Designing a nanobody against an Arthrobacter Hpt domain-containing protein

Target sequence: MQQPILDRAAFSRLVTNLGSFERAASAVSDFTFRLDERILLIEHTVDGSDDHAWRSAVQGLRTAAATAGAGRIAATAAMLLEPGARDAHTARGLIDQLRSDGRVFTLAHSALREELAFASELTSRRRP

Starting nanobody: EVQLVESGGGLVQAGGSLRLSCVASGITLNDLPSAWYRQPPGNERDWVATISGKGTKYADSVKGRFTVSRDNAKNTLYLQMNSLEPEDTATYYCWDYLLGIWGQGTLVTVSS

Predicted starting complex, target first:
Amino acid sequence: MQQPILDRAAFSRLVTNLGSFERAASAVSDFTFRLDERILLIEHTVDGSDDHAWRSAVQGLRTAAATAGAGRIAATAAMLLEPGARDAHTARGLIDQLRSDGRVFTLAHSALREELAFASELTSRRRP
Amino acid sequence: EVQLVESGGGLVQAGGSLRLSCVASGITLNDLPSAWYRQPPGNERDWVATISGKGTKYADSVKGRFTVSRDNAKNTLYLQMNSLEPEDTATYYCWDYLLGIWGQGTLVTVSS
Repeated sequence: MQQPILDRAAFSRLVTNLGSFERAASAVSDFTFRLDERILLIEHTVDGSDDHAWRSAVQGLRTAAATAGAGRIAATAAMLLEPGARDAHTARGLIDQLRSDGRVFTLAHSALREELAFASELTSRRRP
Repeated sequence: EVQLVESGGGLVQAGGSLRLSCVASGITLNDLPSAWYRQPPGNERDWVATISGKGTKYADSVKGRFTVSRDNAKNTLYLQMNSLEPEDTATYYCWDYLLGIWGQGTLVTVSS
């Protein structure tokens, strides 16, 4: 039931929508580059008095993650929007998960990029 | 929701020909790599052919007899198999490297 770290169907749709793998990969790189900034904004707003700022930060992450194919990150962001999730203990656990999944997602995307480059040498029997 | 469906398999005499199709649904095929594999009865899945925007490649055992192609407008990957031999008997699968999924397979039986 857990969402995949890298949602390949979502990434495939991004490739189609942007017209090339290179453009989609660039969009993913932009997402991963700004991910820490988004997480810090969520942390900053969790203890604040501005609920709109909190919800806007989390929704921004959720949308960007879904578009980039970061399915698990998008699902965790959705959990942060649930009632009661803004509780500091609960939110801290989910924010820690976002950081961990961010690193895993970045590695998973790099691995997919390498796999596709290898397959473009036009043999699928190549050993690891 | 997202799936690959192979068809075109069947029983054929040695020396005959078949064309296999693999239709993608729920997603649009592109120029990234896709491949055909086959699994002979009681054996491992073996690579047959790969197509990408950079061209095509074939296993030595099928080179010159099989042709892989793709029609992106029909969202379909093809395998044209000519001069079939009994050792080509297998379940044939398509594989998409970006999606990381297999089709259900289509059985090809080549009789003497």

The binder starts on a largely helical site. Its CDR1 loop meets target Ala9, Ser12, Phe21, Leu116 and Ala119, while CDR3 lies against target Arg8, Phe11, Ser12, Leu112, Leu116 and Ala119. CDR2 and the framework reach target Leu122 in a loop. Numbering runs sequentially along each chain, without an antibody scheme, and every mutation is in the binder. All structures and binding changes here are computed predictions, not measurements.

1. Problem: Is the S52M mutant predicted to bind more tightly than the starting design? Solution: No, predicted binding is weaker. Binder Ser52, in CDR2, only grazes target Ser120, and with methionine there the complex cannot be placed reliably. The longer side chain may need more room than this spot offers.

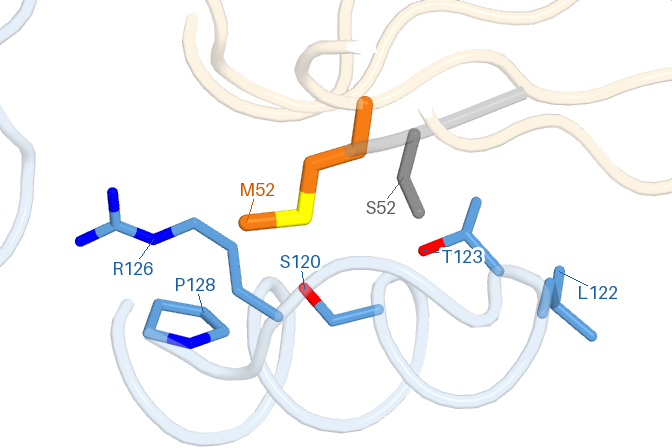
S52M near target Ser120, Leu122 and Thr123, with the old side chain gray, the new one orange and target residues blue. Dashes in these pictures mark polar contacts in a single prediction; the text counts only contacts that most of the models share.

2. Problem: Does K57W damage the modelled interface? Solution: Yes, binding likely suffers badly. Binder Lys57, in CDR2, rests against target Leu122, whereas the mutant has no dependable binding pose. Tryptophan can pair well with leucine, but its rigid rings may be too bulky beside this loop.

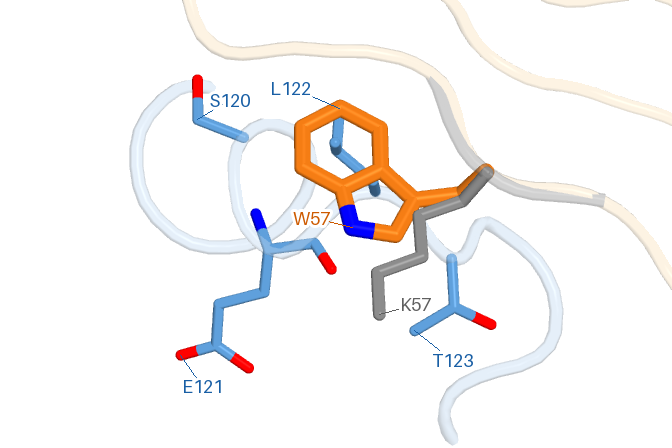
K57W overlaid on the earlier design's pose, with target Ser120, Glu121, Leu122 and Thr123.

3. Problem: Would L32E compromise the binder's predicted hold? Solution: Yes, probably severely. Binder Leu32, in CDR1, lies against target Phe21, and no trustworthy pose emerges with glutamate. Trading this hydrophobic contact for a charge that prefers water is the likely cost.

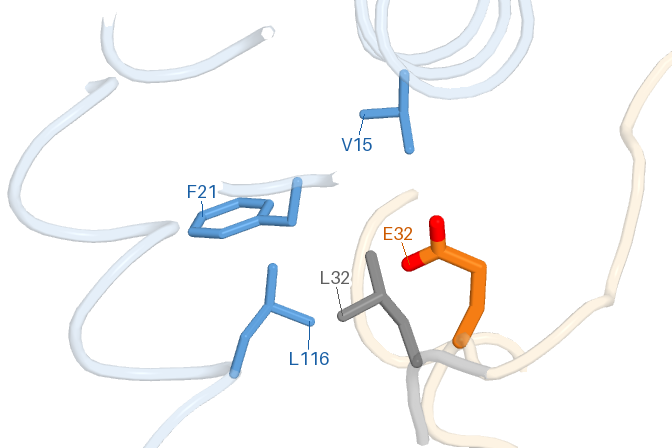
L32E overlaid on the earlier design's pose, with target Val15, Phe21 and Leu116.

4. Problem: Is G100R expected to tighten binding? Solution: Yes, predicted binding is tighter. Binder Gly100, in CDR3, hardly reaches target Arg8. Arginine lies against that residue and forms a salt bridge with target Glu115, which seems to outweigh having two positive charges close together. The pose also shifts: binder Thr28 hydrogen-bonds to target Thr16, binder Ser52 settles against target Ser120, and binder Ile27 leaves target Ala9 and Ser12. This mutant becomes the best design so far.

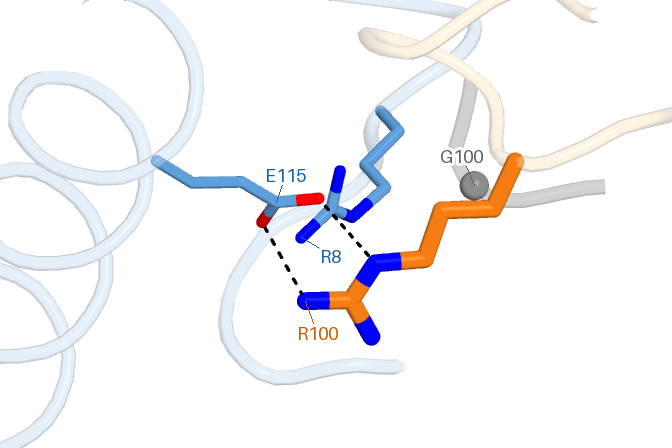
G100R with target Arg8 and Glu115.

5. Problem: Does L32I/S52H/L98Y/L99D harm the modelled interface? Solution: Yes, binding likely suffers greatly. Beforehand, binder Leu32 and Ser52 meet target Phe21 and Ser120, respectively. In CDR3, Leu98 nestles among target Phe11, Ser12, Leu112 and Leu116, and Leu99 covers target Arg8, Ala9 and Ser12. The mutant cannot be placed with confidence. Extra bulk at 98 or charge at 99 could disrupt the fit, but no mutation can be singled out.

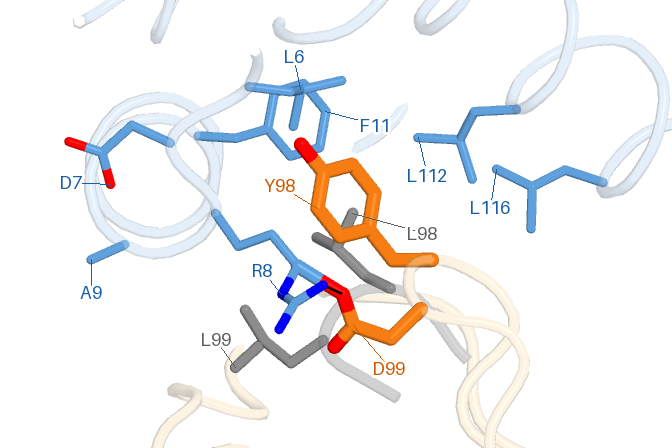
L98Y/L99D with target Arg8, Ala9, Phe11, Leu112 and Leu116.

6. Problem: Would P33Y loosen the predicted grip? Solution: Yes, probably by a lot. Binder Pro33, in CDR1, sits against target Leu116 and Ala119, while the tyrosine mutant finds no reliable pose. A large ring may crowd the helix, and losing proline may also relax the binder loop's shape.

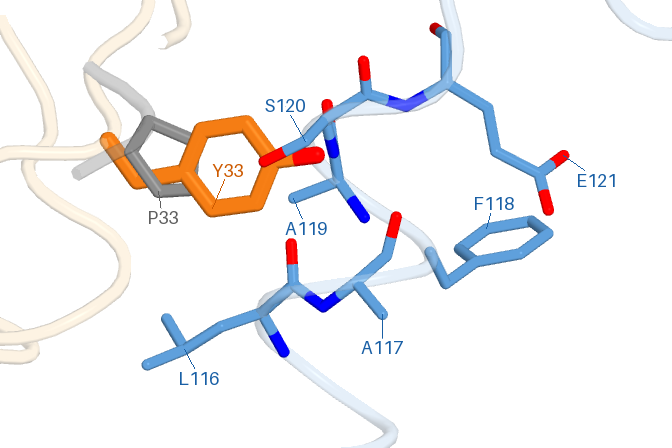
P33Y overlaid on the earlier design's pose, with target Leu116, Ala119 and Ser120.

7. Problem: Is Y97V predicted to bind more tightly than the best design so far? Solution: No, predicted binding is essentially unchanged. Binder Tyr97, in CDR3, contacts target Ala119. Valine keeps that contact and adds target Leu116, while binder Trp47 gains target Thr123. The aromatic ring appears dispensable, but with no clear benefit, tyrosine stays.

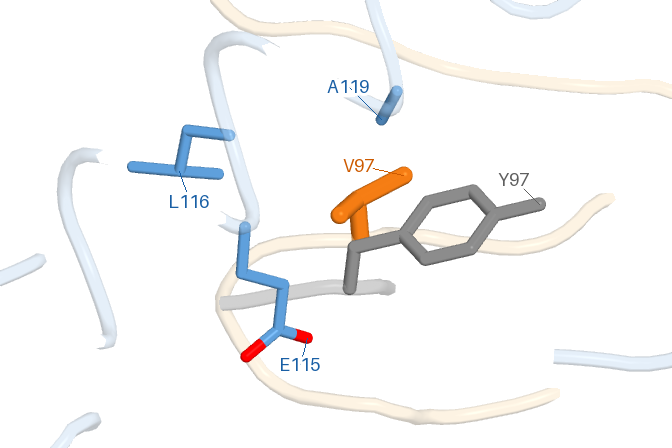
Y97V with target Glu115, Leu116 and Ala119.

8. Problem: Does Y97I hurt the modelled interface? Solution: Yes, binding likely suffers. Like valine, isoleucine adds target Leu116 to the existing Ala119 contact, and binder Leu32 now touches target Val15 as well. These contacts do not explain why isoleucine fares worse when valine is tolerated.

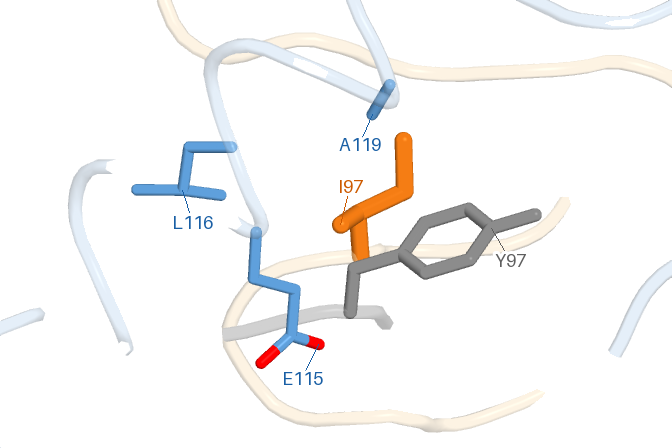
Y97I with target Glu115, Leu116 and Ala119.

9. Problem: Would I27L/S34Q/T50Q/K57S compromise the predicted hold? Solution: Unlikely; the hold would probably tighten. In CDR1, position 27 remains peripheral and position 34 still has no lasting contact. In CDR2, Thr50 only brushes target Ala119, but Gln50 hydrogen-bonds to its backbone. Ser57 keeps target Leu122 while giving up lysine's packing and backbone hydrogen bond with target Glu121. Binder Ser52 also gains a hydrogen bond to the target Ser120 backbone. The new bonds plausibly help, though the credit belongs to the group, and all four mutations are carried forward.

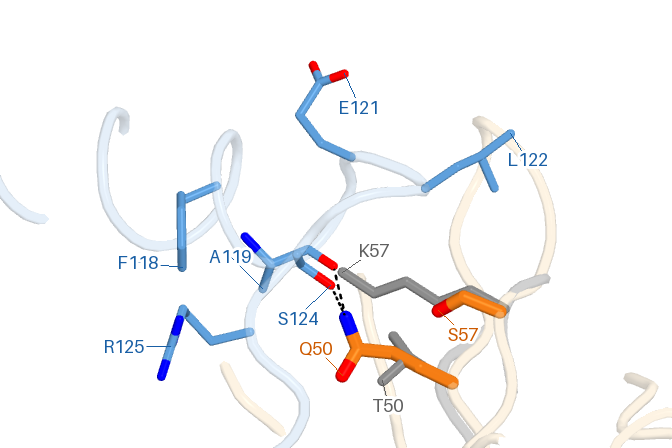
T50Q/K57S with target Ala119, Glu121 and Leu122.

10. Problem: Is Q50I/S52N/L98M/L99F expected to strengthen binding? Solution: No, predicted binding is much weaker. Binder Ile50 touches target Ala119, Leu122 and Thr123, and Asn52 touches Thr123, but the backbone hydrogen bonds from both positions disappear. Met98 loses target Ser12 and Leu116, while Phe99 keeps leucine's partners. The pose shifts, and binder Asn30 gains hydrogen bonds to target Ser12 and Thr16. These apparently cannot offset the losses, whose separate costs are unknown.

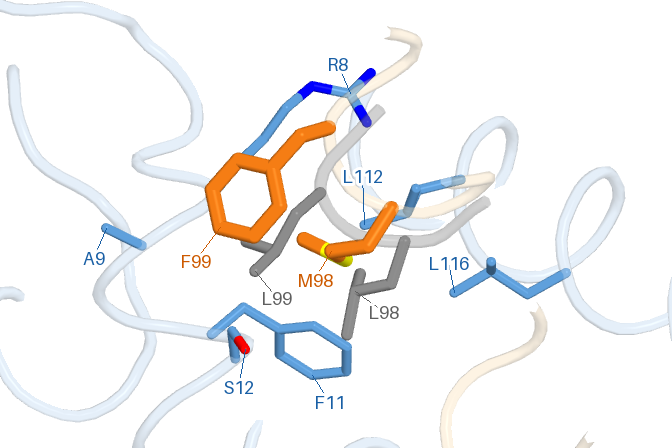
L98M/L99F with target Arg8, Phe11, Ser12, Leu112 and Leu116.

11. Problem: Does L27Y/Q50L/G55D/L99T damage the modelled interface? Solution: Yes, binding likely suffers heavily, and no credible pose emerges. Binder Leu27 and Gly55 make only glancing contact beforehand. Leucine at 50, however, cannot supply glutamine's side-chain hydrogen bond to target Ala119, and threonine at 99 offers less hydrophobic surface to target Arg8, Ala9 and Ser12. Either may contribute, but neither is tested alone.

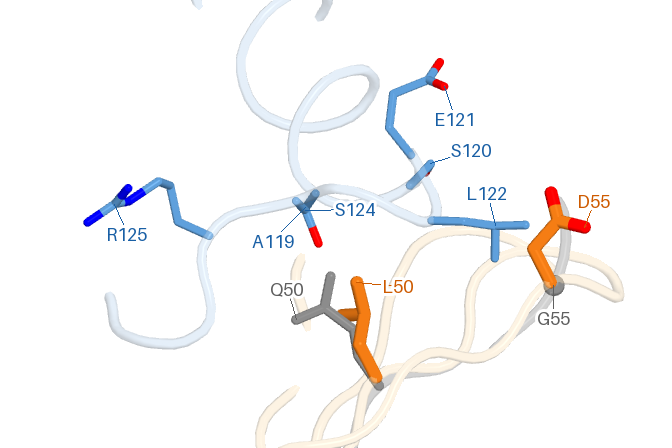
Q50L/G55D overlaid on the earlier design's pose, with target Ala119, Ser120, Glu121 and Leu122.

12. Problem: Would L27H weaken the predicted hold? Solution: Unlikely; the hold probably stays the same. At binder position 27, leucine and histidine both merely skim target Ser12 and Thr16, so their different chemistry probably matters little. Leucine is retained.

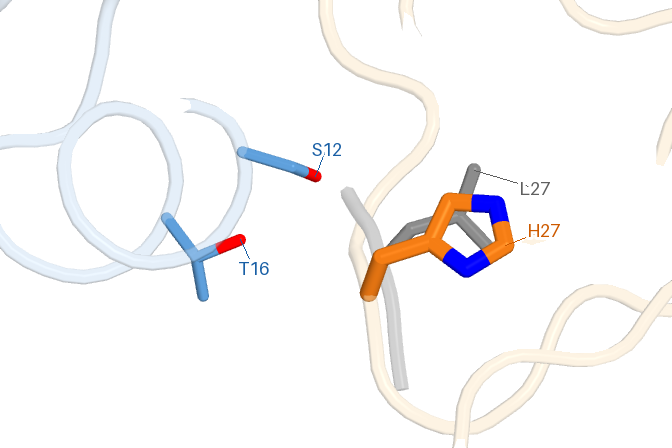
L27H with target Ser12 and Thr16.

13. Problem: Is L32I/T56S/A59R/L99N predicted to bind more tightly than the best design so far? Solution: No, predicted binding is weaker. Binder Ile32 keeps target Phe21, position 56 still grazes target Leu122, and position 59 still lacks a steady contact. Asn99 replaces leucine's packing against target Arg8, Ala9 and Ser12 with a hydrogen bond to Ser12. That trade is the most visible change and a plausible, unproven cause.

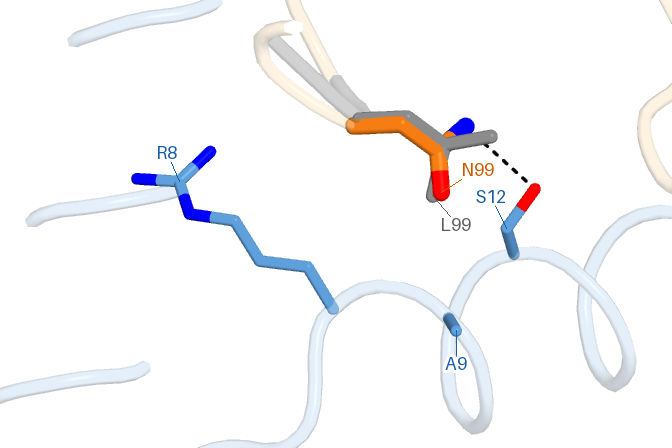
L99N with target Arg8, Ala9 and Ser12.

14. Problem: Does N30V harm the modelled interface? Solution: No, binding likely holds. Binder Asn30, in CDR1, lightly brushes target Val15, Gly19 and Ser20, and valine makes no persistent contact. There seems little to lose at this edge, and asparagine stays.

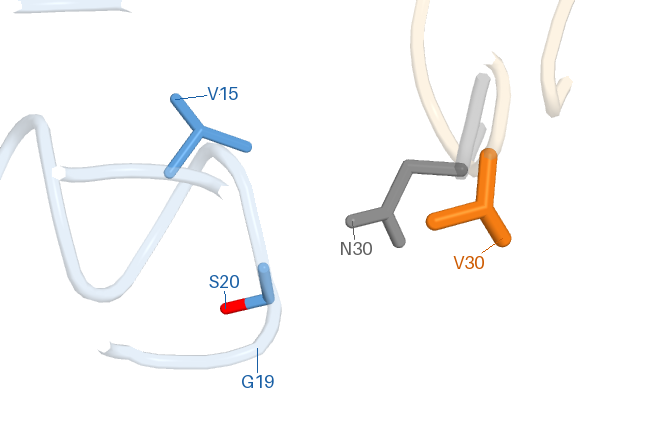
N30V with target Val15, Gly19 and Ser20.

15. Problem: Would L98V compromise the predicted hold? Solution: Yes, probably severely. Binder Val98 keeps the backbone hydrogen bond with target Arg8 and the contact with Leu116, but loses Phe11, Ser12 and Leu112. Binder Leu99 and Ser57 also lose target Ser12 and Leu122, respectively, while CDR1 gains contacts with target Val15 and Phe21. Valine seems too short to fill the hydrophobic space that leucine occupies.

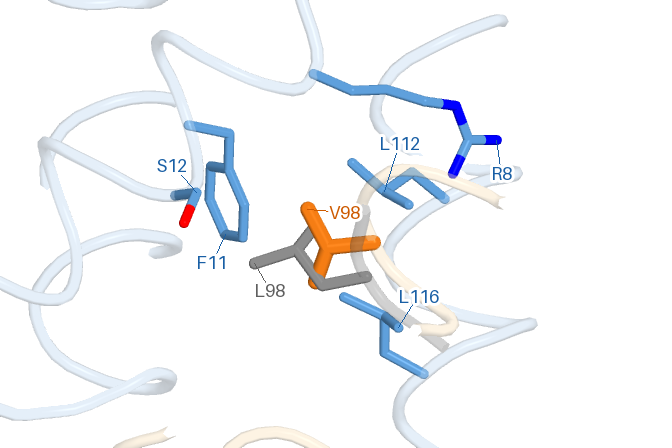
L98V with target Arg8, Phe11, Ser12, Leu112 and Leu116.

16. Problem: Is G53S expected to tighten binding? Solution: Yes, predicted binding is tighter. Neither glycine nor serine at this CDR2 position steadily touches the target. Instead, binder Gln50 gains a hydrogen bond to target Arg126, binder Trp47 meets target Thr123, and binder Ser57 moves from target Leu122 to Thr123. Serine may act indirectly by restricting the binder loop's flexibility. The mutation is kept.

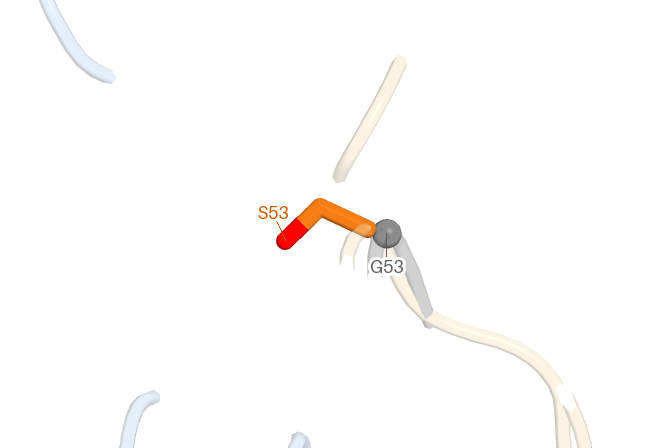
Close-up of G53S, with no target residue near enough to be drawn.

The best design overall carries I27L/S34Q/T50Q/G53S/K57S/G100R and is predicted to bind far better than the start, with a confidently modelled interface.

Final nanobody: EVQLVESGGGLVQAGGSLRLSCVASGLTLNDLPQAWYRQPPGNERDWVAQISSKGTSYADSVKGRFTVSRDNAKNTLYLQMNSLEPEDTATYYCWDYLLRIWGQGTLVTVSS

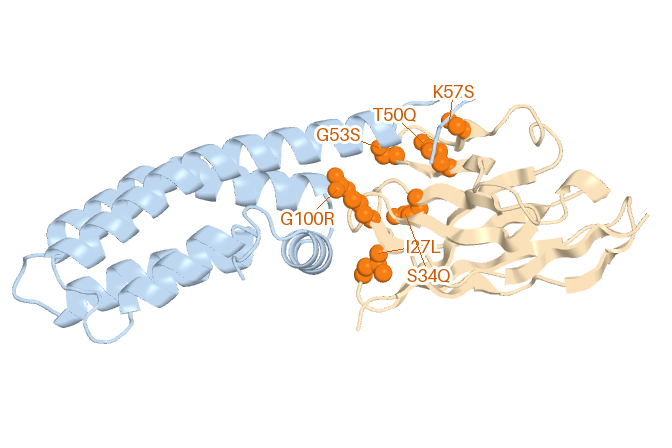
The whole final complex, with the target pale blue, the binder pale orange and side chains that differ from the start as orange spheres.

On the target's helices, the predictions favor well-fitted hydrophobic side chains. Binder Leu98 needs enough reach for target Phe11, Leu112 and Leu116, compact Pro33 suits target Leu116 and Ala119, and position 32 should stay hydrophobic against target Phe21. Leu99 looks worth keeping, although it is only ever changed in groups. Arginine at 100 supplies a positive partner for target Glu115.

Toward the target's C-terminal loop, the predictions favor polar CDR2 residues. Binder Gln50, Ser52 and Ser57 hydrogen-bond to the backbone of target Ala119, Ser120 and Thr123, respectively, with Ser53 apparently helping indirectly and framework Trp47 and Tyr37 lying against the tail. Binder positions 27 and 30 tolerate the single swaps tried, and 97 accepts valine but not isoleucine. The changes to avoid are bulk at 33, 52 or 57, negative charge at 32, and a shorter side chain at 98.